# Side-chain replacements in a nanobody designed against an acyl carrier protein

The target was an acyl carrier protein from Hyphomicrobiales.

Target sequence: MTDEDIRRLIAEALRYAAVPHFRDSDVEAAFVAGARDIAVRDLDIDSLASMELCIAIETSTGVSIVPGDLVSIASLGQLVDRVRGG

Starting nanobody, numbered sequentially along the chain: EVQLQESGGGLVQAGGSLRLSCAASGSISSSNVMGWYRQAPGKQREVVAVIRNKGRPMYVDSVKGRFTISRDNAKNTVYLQMNSLKPEDTAVYYCNVLWRDGGLRMEWGKGTLVTVSS

Structure prediction before any mutation:
């Protein structure tokens, strides 16, 4: 699975979790293209969204990530690395 | 098409128990996540519990130790055993299934009302 594949899957997971200001944004497009990294704190992910995000990532990739892990992941690029390392 | 059928809601006294059931019908990949969400009047929907085909359940903190999610994979049916119910558990409870078929797919049940009286 390529880094581009992982970025698309993470973007899809963020859409599922209804993360504010991400879907159909310049930020989404730049992240999917690999042109920009995004700080997780800038996404305003609440507790519901963090659980939904983790569920969607595991459903899509098979990699188990729990909300506690998201606290230690500073950016979506680091999340890509975590999914790749698997 | 995928359809979800919920049952088990109702009126119960504080401290009581209810068991919710939800069966998913239709074509769903064998690897899927089922769960229960709830929405109280005037509040946003919140996740209550989720469970994968294989793996440990996850719960929101406010229900840990009181609620137990389980599933029957052969029937694509998810259950929520709700013990030690409190008035703040009053909500419409929705069943949900998430699976992958090219992209992420999600379906919701119609909801079942749980009312916990003091």
């Amino acid at each position: 699975m390529t880094d581009e594949d992982i970025r698309r899957l993470i973007a899809e997971a963020l859409r599922y979790a209804a993360v504010p200001h991400f879907r159909d944004s310049d930020v989404e497009a730049a992240f999917v293209a690999g042109a920009r990294d995004i700080a997780v704190r800038d996404l305003d992910i609440d507790s519901l969204a963090s659980m939904e995000l983790c569920i969607a990532i595991e459903t899509s990739t098979g990699v188990s990530i729990v909300p506690g892990d998201l606290v230690s992941i500073a950016s979506l690029g680091q999340l890509v690395d975590r999914v790749r390392g698997g | 098409e995928v359809q979800l059928q919920e049952s088990g809601g109702g009126l119960v006294q504080a401290g009581g128990s209810l068991r919710l059931s939800c069966a998913a019908s239709g074509s769903i990949s064998s690897s899927n996540v089922m769960g229960w969400y709830r929405q109280a009047p005037g509040k946003q929907r919140e996740v209550v519990a989720v469970i994968r085909n294989k793996g440990r359940p996850m719960y929101v903190d406010s229900v840990k130790g009181r609620f137990t999610i389980s599933r029957d994979n052969a029937k694509n049916t998810v259950y929520l055993q709700m013990n030690s119910l409190k008035p703040e558990d009053t909500a419409v409870y929705y069943c949900n299934v998430l699976w992958r078929d090219g992209g992420l797919r999600m379906e919701w049940g119609k909801g079942t009302l749980v009312t916990v009286s003091s």

All structures, and all gains, losses or ties in binding, were computed rather than measured.

## CDR3 and the end of CDR2

In trial 1, the Arg100→Tyr variant's engagement with the target likely remained steady. Neither the starting nanobody nor this CDR3 variant could be placed reliably on the target, so the exchange of a positive charge for an aromatic ring could not be tied to any contact. The starting design remained the current lead.

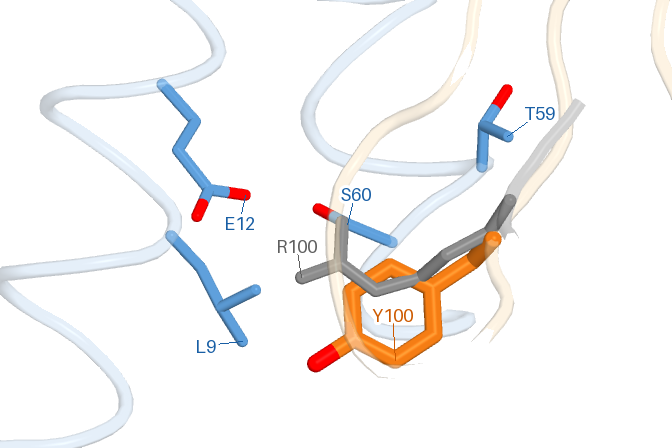
Binder Arg100→Tyr, with the old side chain in gray, the new one in orange and target Leu9, Glu12, Thr59 and Ser60 in blue. Throughout, dashed lines are the polar contacts of just the one model drawn; the text counts only contacts that most of the models share.

Trial 2 combined Tyr59→Met/Met106→Trp, which did not appreciably move predicted binding. The pair removed an aromatic ring from CDR2 and added a larger one to CDR3. The binding geometry stayed uncertain, and neither replacement was kept.

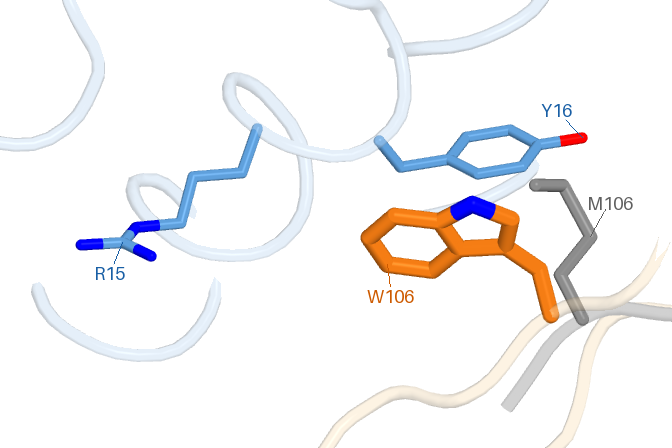
Binder Met106→Trp with target Arg15 and Tyr16.

On the prediction for trial 3, Leu104→Pro would make binding weaker. Proline restricts the backbone and lacks an amide hydrogen, which may have disfavored a useful CDR3 conformation, although there were no dependable contacts to confirm this. Leucine was retained.

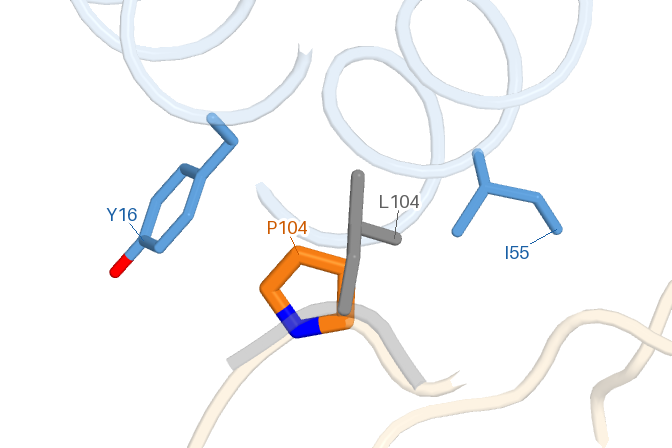
Binder Leu104→Pro with target Tyr16 and Ile55, the old binder superimposed on the new pose.

After Leu98→Val in trial 4, the binder was expected to hold the target about as tightly as the current lead did. Valine shortened this CDR3 side chain while keeping it hydrophobic. The complex remained poorly defined, and the replacement was not adopted.

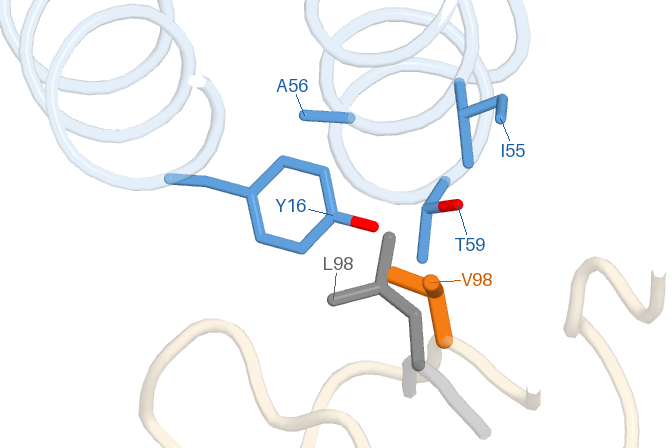
Binder Leu98→Val with target Tyr16, Ile55, Ala56 and Thr59.

With Arg100→Ile in trial 5, computed binding went down. Isoleucine is nonpolar and branches close to the backbone, either of which might have suited the loop poorly. With neither design reliably docked, the cause stayed open, and arginine was kept.

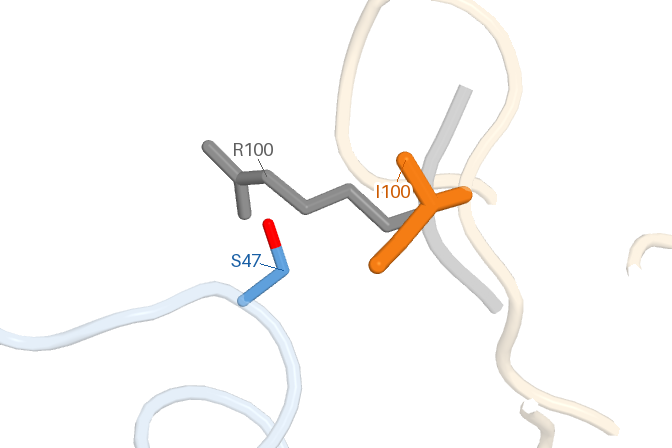
Binder Arg100→Ile with target Ser47, the old binder superimposed on the new pose.

In trial 6, the complex with the binder bearing Arg100→His was likely no different in strength from that with the current lead. Histidine offered a shorter, mostly neutral side chain capable of hydrogen bonding, but no clear binding mode emerged, and it was set aside.

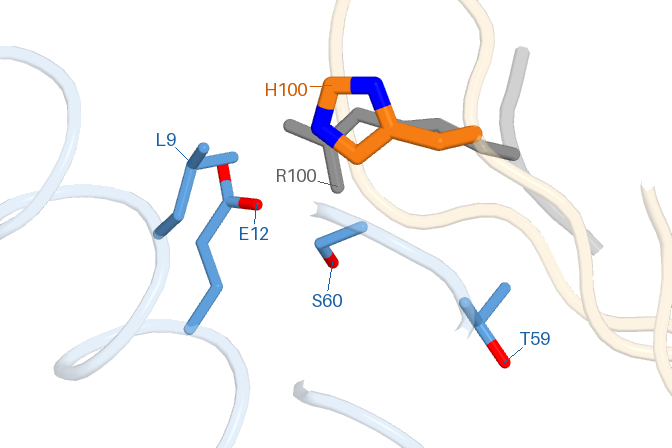
Binder Arg100→His with target Leu9, Glu12, Thr59 and Ser60.

## Positions across the three CDRs

In trial 7, the Arg100→Phe variant's predicted engagement held steady, and the current lead was unchanged. Like tyrosine and histidine, phenylalanine put a ring at this position without settling the nanobody on the target. These ties therefore said little about what a well-formed interface would need there.

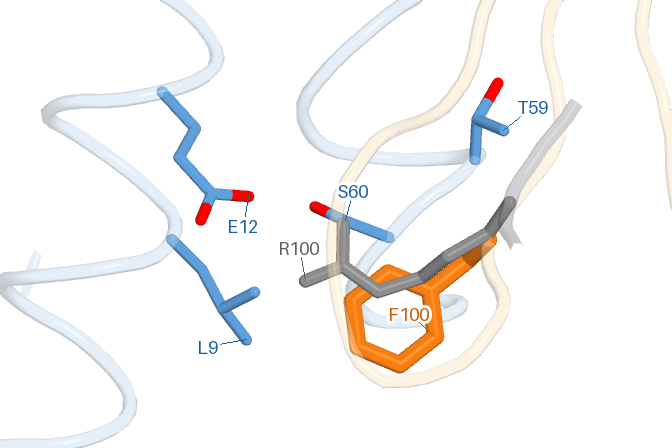
Binder Arg100→Phe with target Leu9, Glu12, Thr59 and Ser60.

Trial 8 introduced Val33→Ala/Arg56→Thr, which improved predicted binding. The nanobody now took up a defined position, with Ala33 in CDR1 just grazing target Ile55 and Thr59, and Thr56 in CDR2 making no persistent contact. A smaller residue at position 33 may have let the target helix approach, or removing a long, charged side chain at position 56 may have helped indirectly. The replacements were not tested separately, and both passed into the current lead.

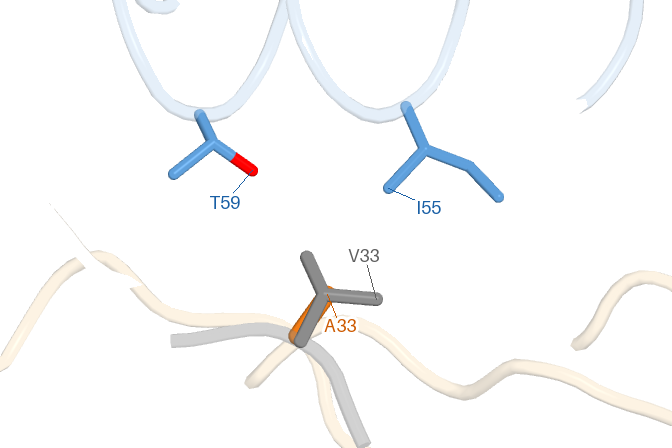
Binder Val33→Ala with target Ile55 and Thr59.

For Arg100→Asn in trial 9, the prediction was weaker binding. In the current lead, Arg100 formed a salt bridge with target Glu12 and lay against target Ser60, to which it also hydrogen-bonded. With asparagine, the complex could no longer be modelled reliably. The short, neutral amide presumably lacked the reach and charge that had become useful once the nanobody was seated, and it was rejected.

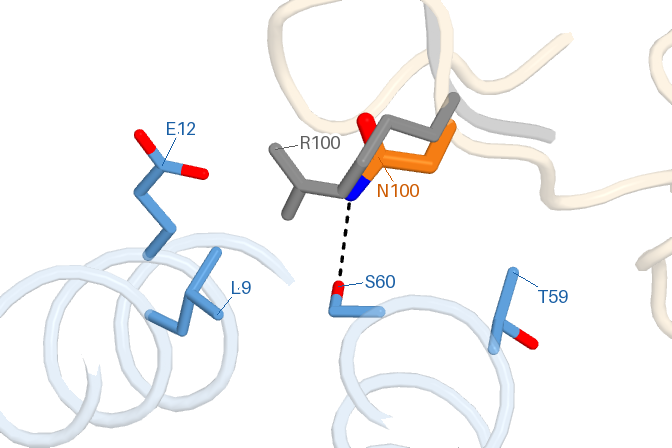
Binder Arg100→Asn with target Leu9, Glu12, Thr59 and Ser60.

After Leu98→Arg in trial 10, the binder was predicted to hold the target more loosely than the current lead did. Leu98 had nestled among target Tyr16, Ile55, Ala56 and Thr59, whereas the arginine variant had no well-defined placement. Burying a charge against this largely nonpolar patch was probably costly, and leucine stayed.

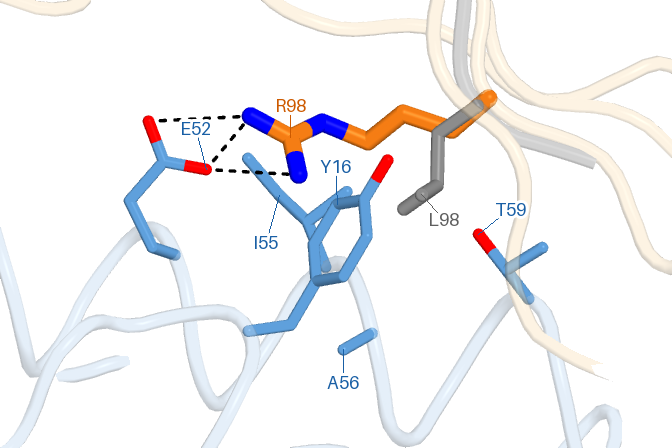
Binder Leu98→Arg with target Tyr16, Glu52, Ile55, Ala56 and Thr59.

With Arg52→Met in trial 11, modelled binding went up. Arg52 in the binder's CDR2 had rested against target Glu58 and formed a salt bridge with it. Methionine gave up the charge pair but stayed against that glutamate and also reached target Ile55 and Thr59, while binder Leu104 gained contact with target Thr59. Broader nonpolar packing along the helix apparently outweighed the salt bridge, and this variant became the current lead.

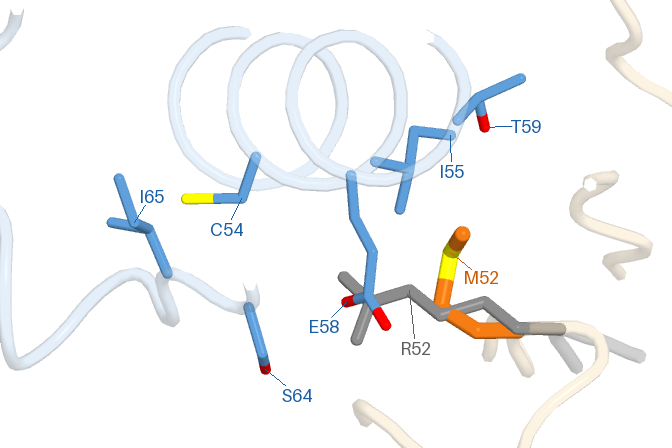
Binder Arg52→Met with target Cys54, Ile55, Glu58, Thr59, Ser64 and Ile65.

## The loops facing the target helices

In trial 12, the complex with the binder bearing Leu104→Phe was likely far looser than that with the current lead. Leu104 had packed against target Glu12, Tyr16 and Thr59 and made a backbone hydrogen bond to that glutamate. Phenylalanine still met target Glu12 and Tyr16 and added Ala56, but lost the hydrogen bond and the Thr59 contact. The bulkier ring may have displaced the loop, and it was not kept.

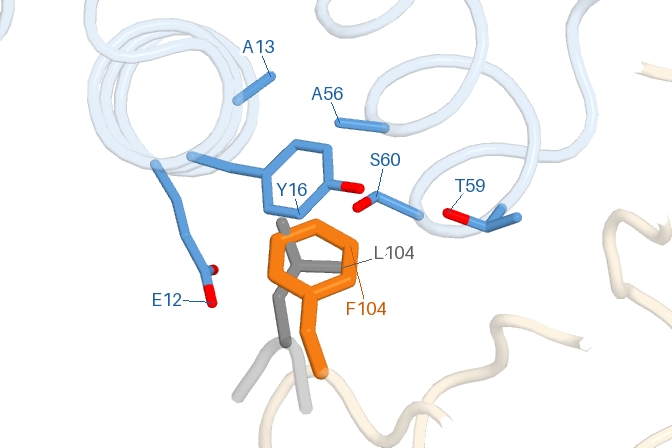
Binder Leu104→Phe with target Glu12, Ala13, Tyr16, Ala56, Thr59 and Ser60.

In trial 13, the Leu98→Pro variant's predicted engagement with the target faded. Proline kept contact with target Ile55 and Thr59 but no longer reached Tyr16 or Ala56. Elsewhere, binder Ser31 lost its hydrogen bond to the backbone of target Thr59, and binder Met52 left target Ile55. Binder Tyr37 gained packing against target Glu52, and binder Asn53 gained packing and a backbone hydrogen bond with target Glu58. The interface seemed to have shifted without recovering what it lost, and the variant was dropped.

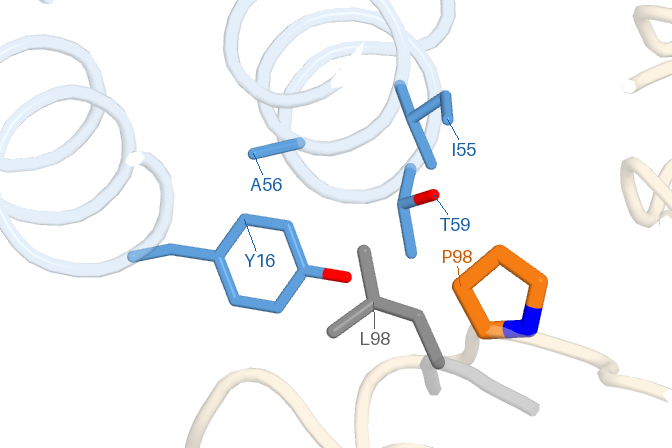
Binder Leu98→Pro with target Tyr16, Ile55, Ala56 and Thr59.

Trial 14 paired Ser31→Asp/Leu98→Phe, which greatly impaired predicted binding. The current lead's Ser31 hydrogen bond in CDR1 and Leu98 packing in CDR3 gave way to a complex of uncertain geometry. Aspartate cannot donate a hydrogen bond as serine's hydroxyl does, and phenylalanine may have been too large for the leucine's site. Either or both could have been responsible, and neither was retained.

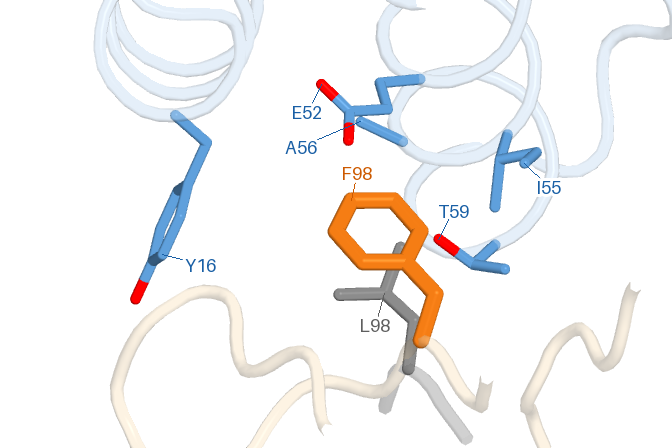
Binder Leu98→Phe with target Tyr16, Glu52, Ile55, Ala56 and Thr59.

After Gly103→Tyr in trial 15, the modelled grip on the target was about as tight as that of the current lead. Both residues only brushed target Glu12, suggesting that this CDR3 position had room for a ring but offered it little to bind. Glycine remained.

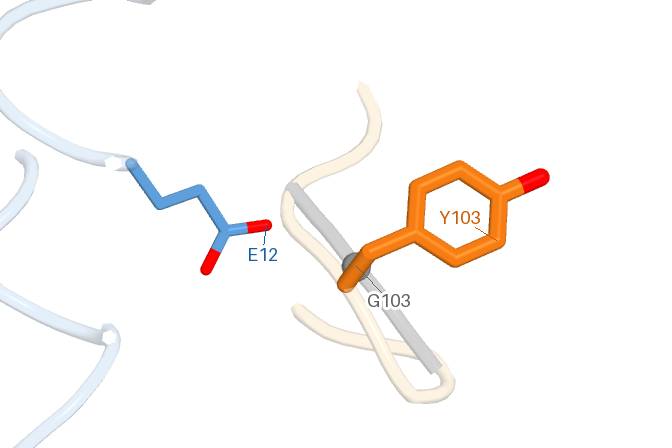
Binder Gly103→Tyr with target Glu12.

When trial 16 repeated Leu98→Arg, now alongside binder Met52, computed binding fell sharply. Arginine packed against and hydrogen-bonded to target Tyr16 and formed a salt bridge with target Glu52, but gave up leucine's contacts with target Ile55, Ala56 and Thr59. Binder Ser31 and Leu104 also lost their links to target Thr59. The new polar interactions apparently could not make up for the lost nonpolar fit, and the replacement was again rejected.

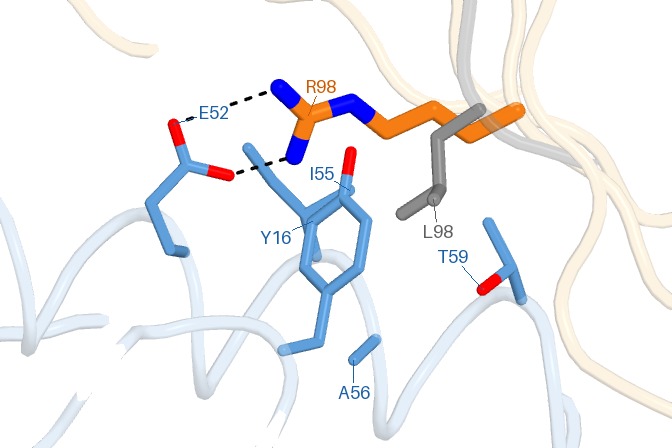
Binder Leu98→Arg with target Tyr16, Glu52, Ile55, Ala56 and Thr59.

In trial 17, the complex with the binder bearing Tyr59→Arg was predicted to be looser than that with the current lead. The CDR2 tyrosine had made only glancing contact with target Met51, and arginine found no lasting partner. So small a difference in contacts did not readily explain the loss. Tyrosine was kept.

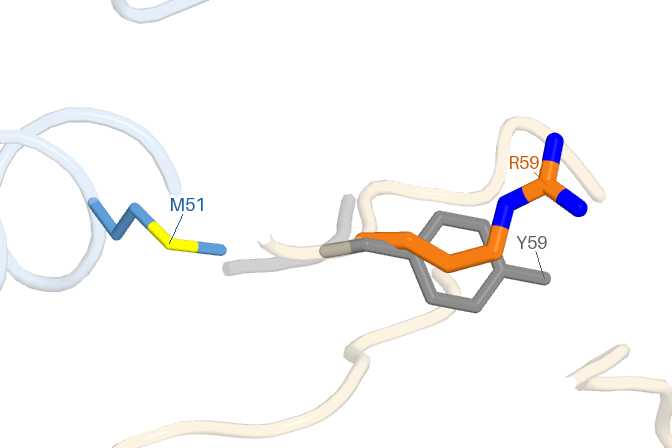
Binder Tyr59→Arg with target Met51.

In trial 18, the Met106→Leu variant's predicted engagement with the target intensified greatly. Both CDR3 side chains lay against target Tyr16, and the new contacts arose elsewhere: binder Ser31 packed against target Thr59, and binder Lys54 hydrogen-bonded to the backbone of target Gly62. The branched, less flexible leucine may have fitted the tyrosine ring in a way that seated the other loops more closely. The replacement was carried forward.

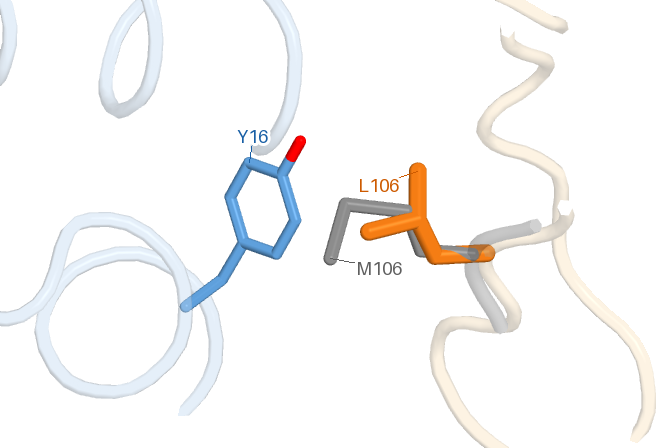
Binder Met106→Leu with target Tyr16.

## The interface as a whole

The best design carried Val33→Ala/Arg52→Met/Arg56→Thr/Met106→Leu. It was predicted to bind far better than the starting nanobody, through a confidently modelled interface.

Final sequence: EVQLQESGGGLVQAGGSLRLSCAASGSISSSNAMGWYRQAPGKQREVVAVIMNKGTPMYVDSVKGRFTISRDNAKNTVYLQMNSLKPEDTAVYYCNVLWRDGGLRLEWGKGTLVTVSS

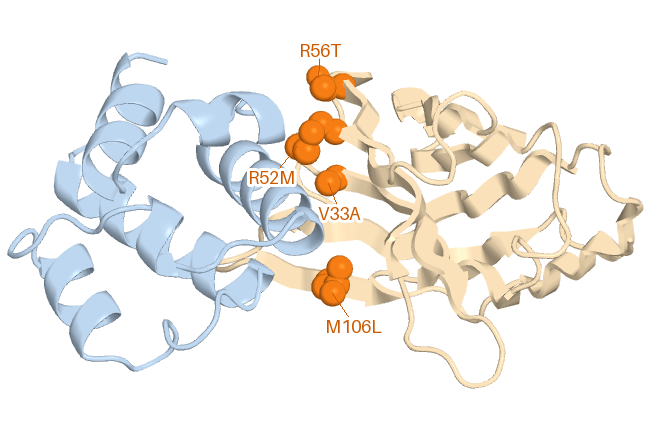
The whole final complex, with the target in pale blue, the binder in pale orange and the side chains that differ from the start as orange spheres.

The predictions favored medium-sized nonpolar side chains over the helical surface around target Tyr16, Ile55, Ala56 and Thr59. Binder Leu98 spanned that patch, Leu104 and Leu106 joined it around target Tyr16, and binder Met52, Val50 and the small Ala33 covered target Ile55. Binder Val47 extended the packing to target Leu48 and Met51, and binder Met58 to target Met51, Ile55, Val66 and Pro67, although binder positions 47, 50 and 58 were never varied.

Around this core, the models favored specific polar contacts. Binder Arg100 supplied a long, positive side chain for target Glu12 and Ser60, and binder Leu104 added its backbone hydrogen bond to the same glutamate. Binder Ser31 hydrogen-bonded to the target backbone at Glu58 and Thr59, binder Lys54 to the target backbone at Gly62, and framework Tyr37 to target Glu52, though none of these three was tested alone.

The predictions argued against arginine or proline at binder position 98, proline or phenylalanine at 104, isoleucine or asparagine at 100, arginine at 59, and the combination Ser31→Asp/Leu98→Phe. At both binder positions 52 and 98, they preferred a well-fitting nonpolar side chain to arginine, even when the arginine formed a salt bridge.